# Designing a nanobody against Sigma-70 region 4

The target is Sigma-70, region 4, from Blautia sp. KLE 1732.

Target sequence: MVEEERNETLYKAVGSLPEIQRRRFLLYYEHDFNFYQIAAMEHCTASAIQKSVAIAKEKVKAEMRKYLQP

Starting nanobody, numbered sequentially along the chain: QVQLQESGGGLVQAGGSLRLSCAASGNISSIRAAGWYRQAPGKEREFVAGINTLDITIYADSVKGRFTISRDNAKNTVYLQMNSLKPEDTAVYYCAVIVRTGGSSGDKIDYWGQGTQVTVSS

Nothing here was measured in an experiment; all structures and binding effects are computational predictions.

## The loops around target D32 and F33

Candidate 1: does R32K/K108R in the binder weaken or strengthen its association with the target?

Result: It is predicted to weaken it, so the starting design remains the baseline. There, binder R32 in CDR1 forms a salt bridge with target D32, while binder K108 in CDR3 hydrogen-bonds to the backbone of target Y28 and F33. The variant has no reliable modelled pose. Both replacements keep a positive charge, which suggests that charge alone is not enough at one or both sites.

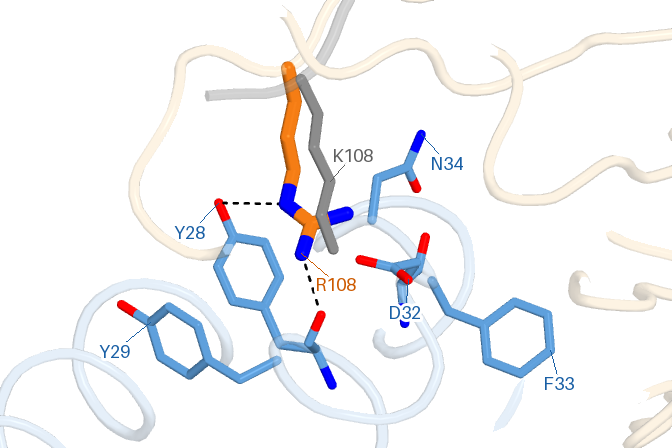
Binder K108R near target Y28, D32 and F33, with the old side chain gray, the new one orange and target residues blue. In every panel, a dashed line is a polar contact in that particular model; some don't hold up in repeat predictions, and the text doesn't count them.

Candidate 2: is R32Y/G35R likely to gain or lose affinity?

Result: It is expected to lose affinity. Tyrosine cannot form the salt bridge to target D32, and arginine adds bulk where binder G35 only grazes target Q37. Either could hurt, but the new contacts are uncertain.

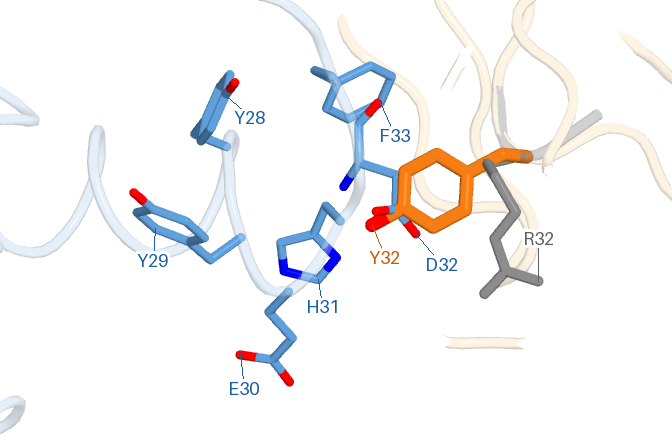
Binder R32Y, overlaid on the baseline pose, beside target Y28 through F33.

Candidate 3: does I58L/T101I/K108R disrupt association with the target?

Result: Yes, predicted association suffers. In the baseline, binder I58 in CDR2 rests against target F33 and M41, binder K108 bonds to the target backbone, and binder T101 makes no lasting contact. Reshaping either contacting residue may spoil its fit, though no dependable structure confirms this.

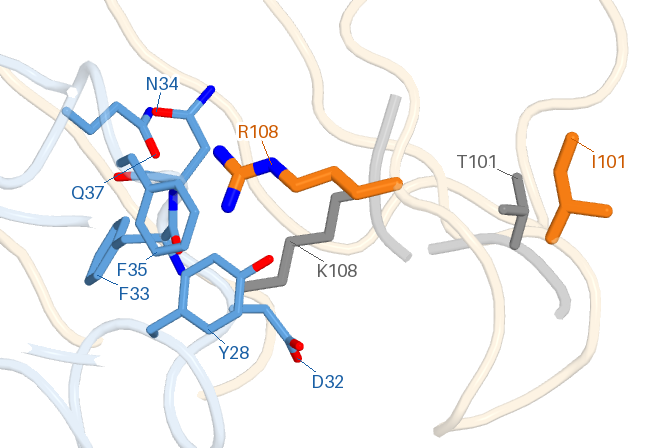
Binder K108R and T101I, overlaid on the baseline pose, with target Y28, D32, F33 and N34.

Candidate 4: how does R32I/I51P/Y59D/G106S look for binding?

Result: Poor; computed binding deteriorates. Isoleucine removes the charge that pairs with target D32, and proline may distort the strand entering CDR2. Binder I51, Y59 and G106 have little or no target contact beforehand. The variant cannot be placed with confidence, so the cause stays open.

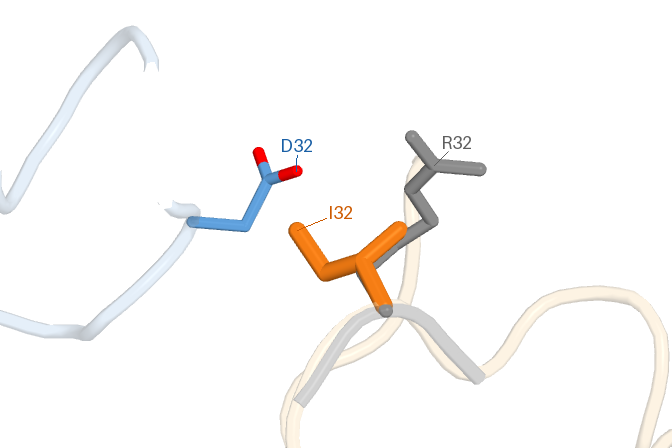
Binder R32I, overlaid on the baseline pose, beside target D32.

## CDR2 and target H31, F33 and M41

Candidate 5: is R32K/I58L/Y59F/I98L a gain, a loss or neutral for binding?

Result: A predicted loss. Each replacement is conservative, but together they alter the salt bridge, the packing against target M41, and binder I98, which lies against target F33 and N34. Small shape changes may add up, although the resulting arrangement is unresolved.

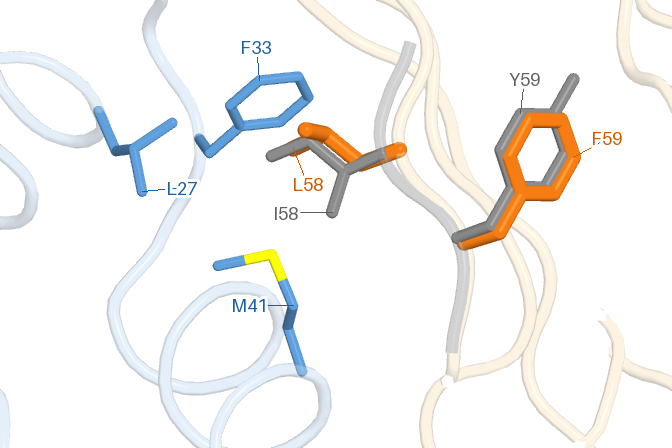
Binder I58L and Y59F, overlaid on the baseline pose, with target L27, F33 and M41.

Candidate 6: does I51L/N52Y/I56T weaken or strengthen association?

Result: It weakens the modelled association. In the baseline, binder N52 hydrogen-bonds to the backbone of target H31, and binder I56 leans on that histidine. Tyrosine is probably too long to reproduce the bond, and threonine offers less nonpolar surface. No trustworthy pose tests either idea.

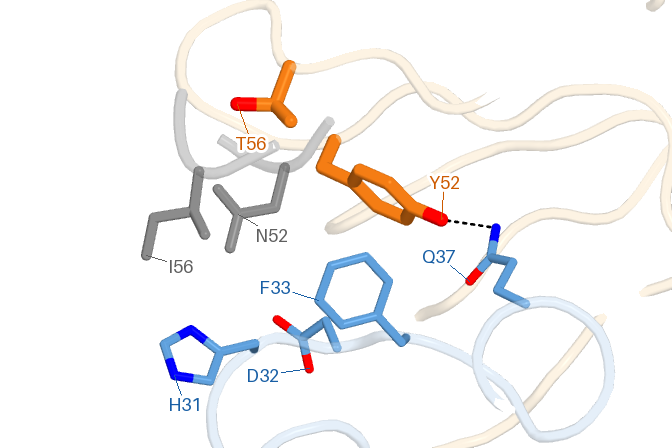
Binder N52Y and I56T with target H31, D32, F33 and Q37.

Candidate 7: is I28T/I58L likely to gain or lose affinity?

Result: A loss is predicted. Binder I28 has no stable target contact, so suspicion falls on the changed branching at position 58, beside target F33 and M41. With two replacements and no clear pose, this is only an inference.

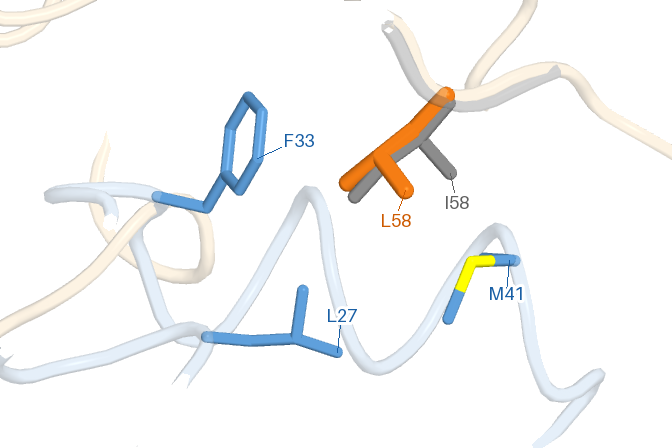
Binder I58L, overlaid on the baseline pose, with target L27, F33 and M41.

Candidate 8: does N52D/I56R/I58Y/I98L disrupt association?

Result: Yes, it is predicted to, and the starting design is still the baseline. All four original residues touch target H31 or F33. New charges and a larger ring may fit poorly around these aromatic side chains, but the variant's contacts cannot be established.

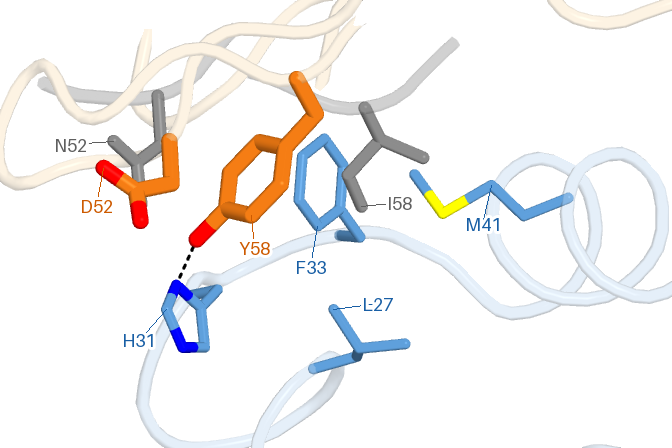
Binder I58Y and N52D with target L27, H31, F33 and M41.

## The target F33 patch and the CDR3 edge

Candidate 9: how does A33V/I58L/G106E look for binding?

Result: Promising: predicted binding improves greatly, and this becomes the baseline. Binder V33 packs against target D32 and F33, which alanine only brushes. Binder L58 nestles among target L27, F33, Q37, I38 and M41, while binder E106 makes no lasting contact.

The nanobody also shifts. Binder D61 gains a backbone hydrogen bond with target A40, binder R100 loses its bonds to target Y29 and D32, and binder K108 loses its bond to target Y28. Better nonpolar packing plausibly outweighs these losses. I58L also appears in earlier losing candidates, which makes A33V an appealing explanation, but its effect is not isolated.

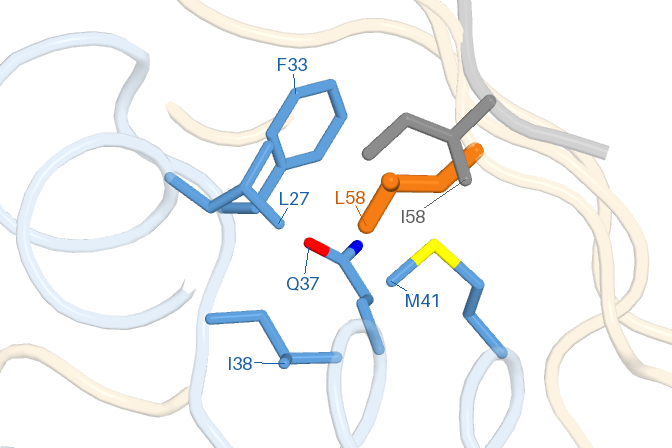
Binder I58L among target L27, F33, Q37, I38 and M41.

Candidate 10: is I28T/L54Y/D55G/E106K a gain, a loss or neutral?

Result: A computed gain, and all four replacements carry forward. Binder K106 hydrogen-bonds to the backbone of target Y28 and F33, lies against target Y28 and D32, and bonds through its own backbone to target N34. Lysine can donate hydrogen bonds to backbone carbonyls and suits the nearby acid, whereas glutamate does neither. It is the likeliest contributor, since the other three new residues make no steady contact, though they may act indirectly.

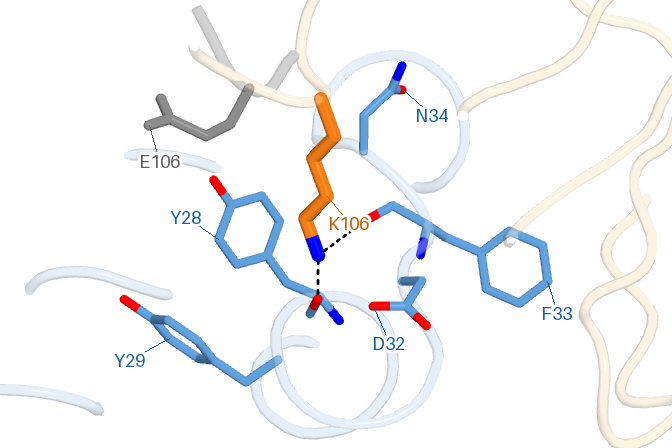
Binder E106K with target Y28, Y29, D32, F33 and N34.

Candidate 11: does G50S/L58G/D107E weaken or strengthen association?

Result: It is predicted to weaken it sharply. Glycine at binder 58 gives up leucine's broad packing and only skims target M41, and the bond from binder D61 to target A40 disappears. Binder S50 now meets target F33, and the acid at binder 107 moves from target Y36 to N34 and F35. These additions apparently cannot make up for the uncovered hydrophobic patch.

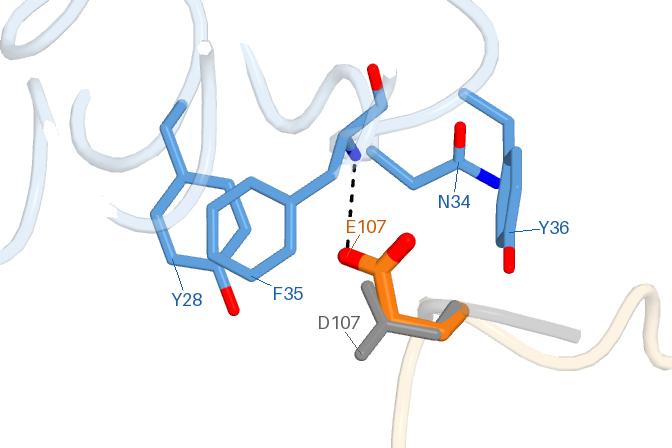
Binder D107E with target Y28, N34, F35 and Y36.

Candidate 12: is L58Y/Y59F likely to gain or lose affinity?

Result: It is expected to lose a great deal. Binder Y58 leaves target F33 for A40 and M41, hydrogen-bonding to the A40 backbone, while binder F59 makes no stable contact. In the shifted pose, binder D61 loses target A40, binder K108 replaces K106 at target Y28, and binder R100 regains its salt bridge. The ring may be too large for the space leucine fills.

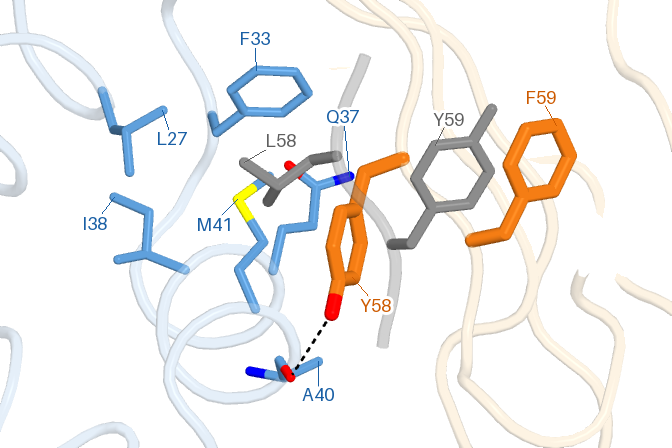
Binder L58Y and Y59F with target F33, Q37, A40 and M41.

Candidate 13: does N52M/I56Q/Y59L/D107L disrupt association?

Result: Yes, severely, according to the prediction. Methionine cannot reproduce the hydrogen bonds from binder N52 to the backbone and side chain of target H31. Glutamine puts a polar group where binder I56 covers target H31 and F33, and D107L alters the residue beside target Y36. Without a reliable pose, these remain possible causes.

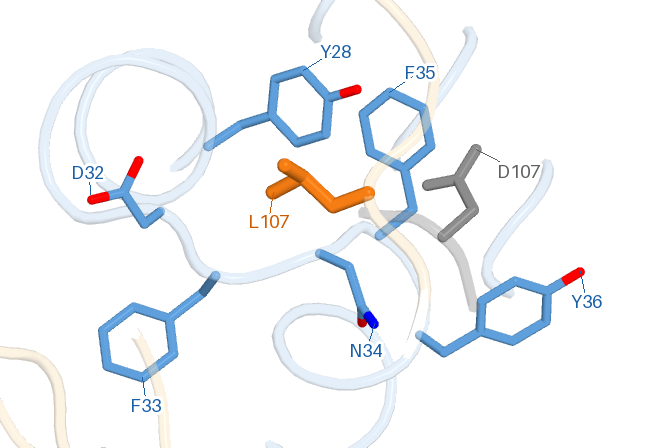
Binder D107L, overlaid on the baseline pose, with target Y28, N34, F35 and Y36.

Candidate 14: how does R32K/G50Y/Y59F/D107W look for binding?

Result: Very poor; modelled binding deteriorates greatly. Large rings replace binder G50, close to target F33, and binder D107, against target Y36. Crowding is plausible, as is a poorer salt bridge to target D32, but no convincing complex emerges to distinguish them.

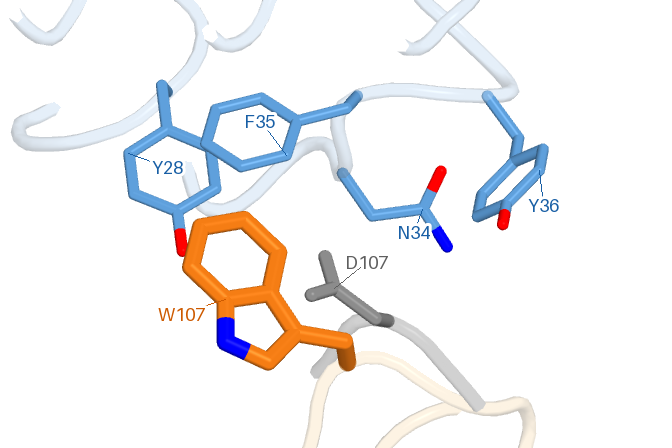
Binder D107W, overlaid on the baseline pose, with target Y28, N34, F35 and Y36.

## CDR1 and CDR2 along target H31 to M41

Candidate 15: is V33N/I51F/I56T a gain, a loss or neutral?

Result: A large predicted loss. Binder N33 trades valine's packing for hydrogen bonds to target Q37 and the D32 backbone. Binder T56 no longer holds target H31 and F33, and binder F51 only grazes target Q37. As the pose moves, binder Y37 switches from target Q37 to N34 and Y36, binder N52 loses its bond to the target H31 side chain, and binder L58 leaves target L27. The new polar contacts seem a poor exchange for the lost packing.

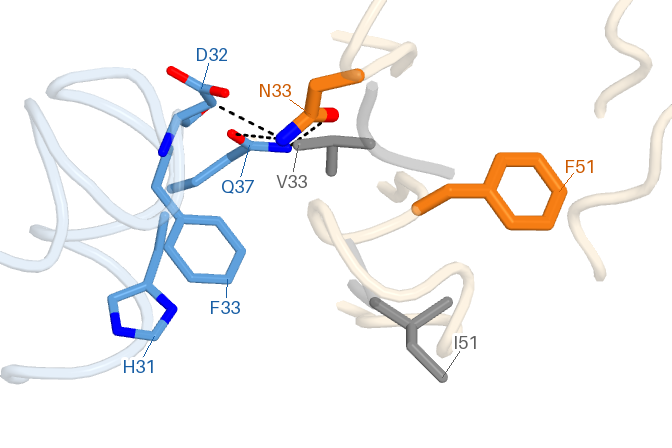
Binder V33N and I51F with target H31, D32, F33 and Q37.

Candidate 16: does V33F/N52D/L58F weaken or strengthen association?

Result: It greatly weakens the computed association. All three binder positions contact target F33 in the baseline, so two added rings could overcrowd it. Aspartate also lacks the hydrogen-bond donor that asparagine offers target H31. The variant's geometry is too uncertain to check either explanation.

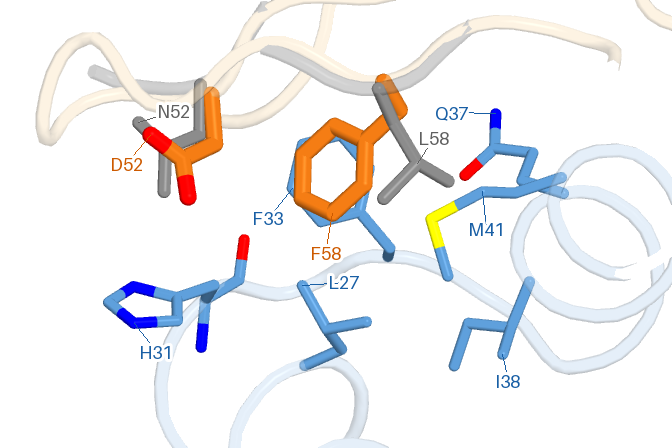
Binder L58F and N52D, overlaid on the baseline pose, with target L27, H31, F33 and M41.

Candidate 17: is Y54D/L58I likely to gain or lose affinity?

Result: It is predicted to gain affinity and becomes the baseline. Binder I58 keeps target F33, Q37 and M41 but no longer reaches L27 or I38, and binder position 54 makes no lasting contact before or after. The contacts do not explain the gain. A preference for isoleucine would agree with candidate 7, though neither candidate isolates it.

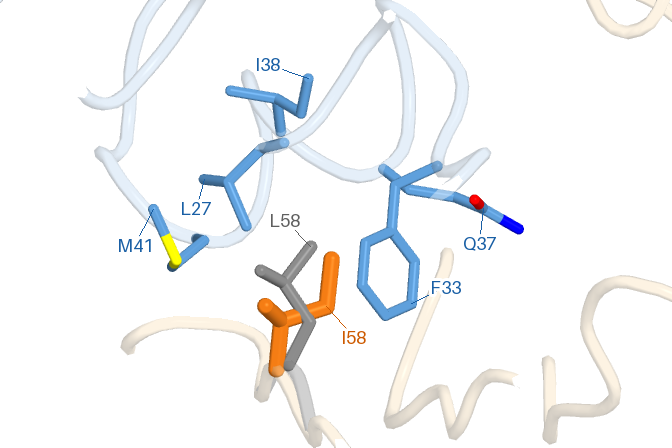
Binder L58I with target L27, F33, Q37, I38 and M41.

Candidate 18: does I56L/I109K disrupt association?

Result: Yes, predicted association declines, and the baseline stands. Binder L56 still covers target H31 and F33, while binder K109 loses isoleucine's light touch on target N34 and Q37. Binder S105 picks up target Y29, but binder K106 lets go of target Y28 and binder D61 loses its bond to target A40. The cost may therefore arise away from the replaced residues.

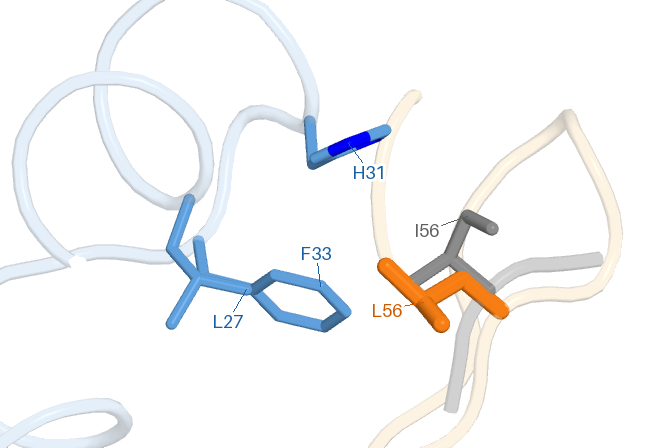
Binder I56L with target L27, H31 and F33.

## The whole interface

The best design is candidate 17, which differs from the start by I28T/A33V/L54D/D55G/G106K. Its predicted binding is far better than the starting design's, with moderate confidence in the modelled interface.

Final sequence: QVQLQESGGGLVQAGGSLRLSCAASGNTSSIRVAGWYRQAPGKEREFVAGINTDGITIYADSVKGRFTISRDNAKNTVYLQMNSLKPEDTAVYYCAVIVRTGGSSKDKIDYWGQGTQVTVSS

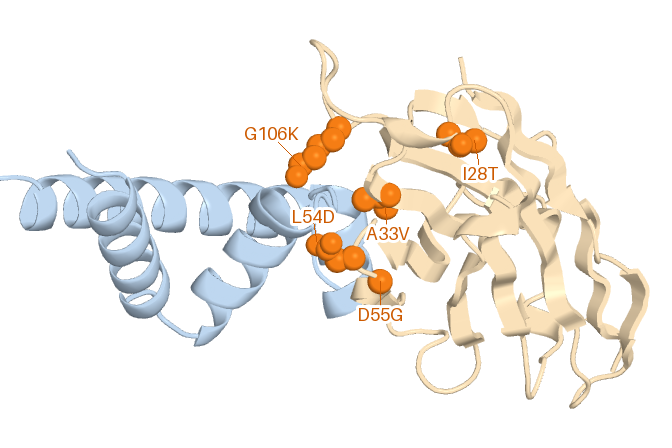
The final complex, with the target pale blue, the binder pale orange and side chains that differ from the start as orange spheres.

The predictions favor compact nonpolar side chains around target F33: valine at binder 33, isoleucine at 56, and isoleucine or leucine at 58, which also covers target M41. Around this core they favor binder R32 paired with target D32, binder N52 hydrogen-bonded to target H31, and binder K106 reaching the backbone of target Y28 and F33. The framework takes part too, with binder Y37 bonding to target Q37, binder F47 resting on target Q37 and A40, and the backbone of binder D61 bonding to target A40.

Every candidate combines replacements, so preferences at single positions are inferences. With that caution, the predictions argue against aromatic rings at binder 33, 50, 52 or 58, glycine at 58, polar residues at 33 or 56, and replacing R32 or N52. They favor keeping the packing around target F33 snug, and adding hydrogen bonds only where that packing survives.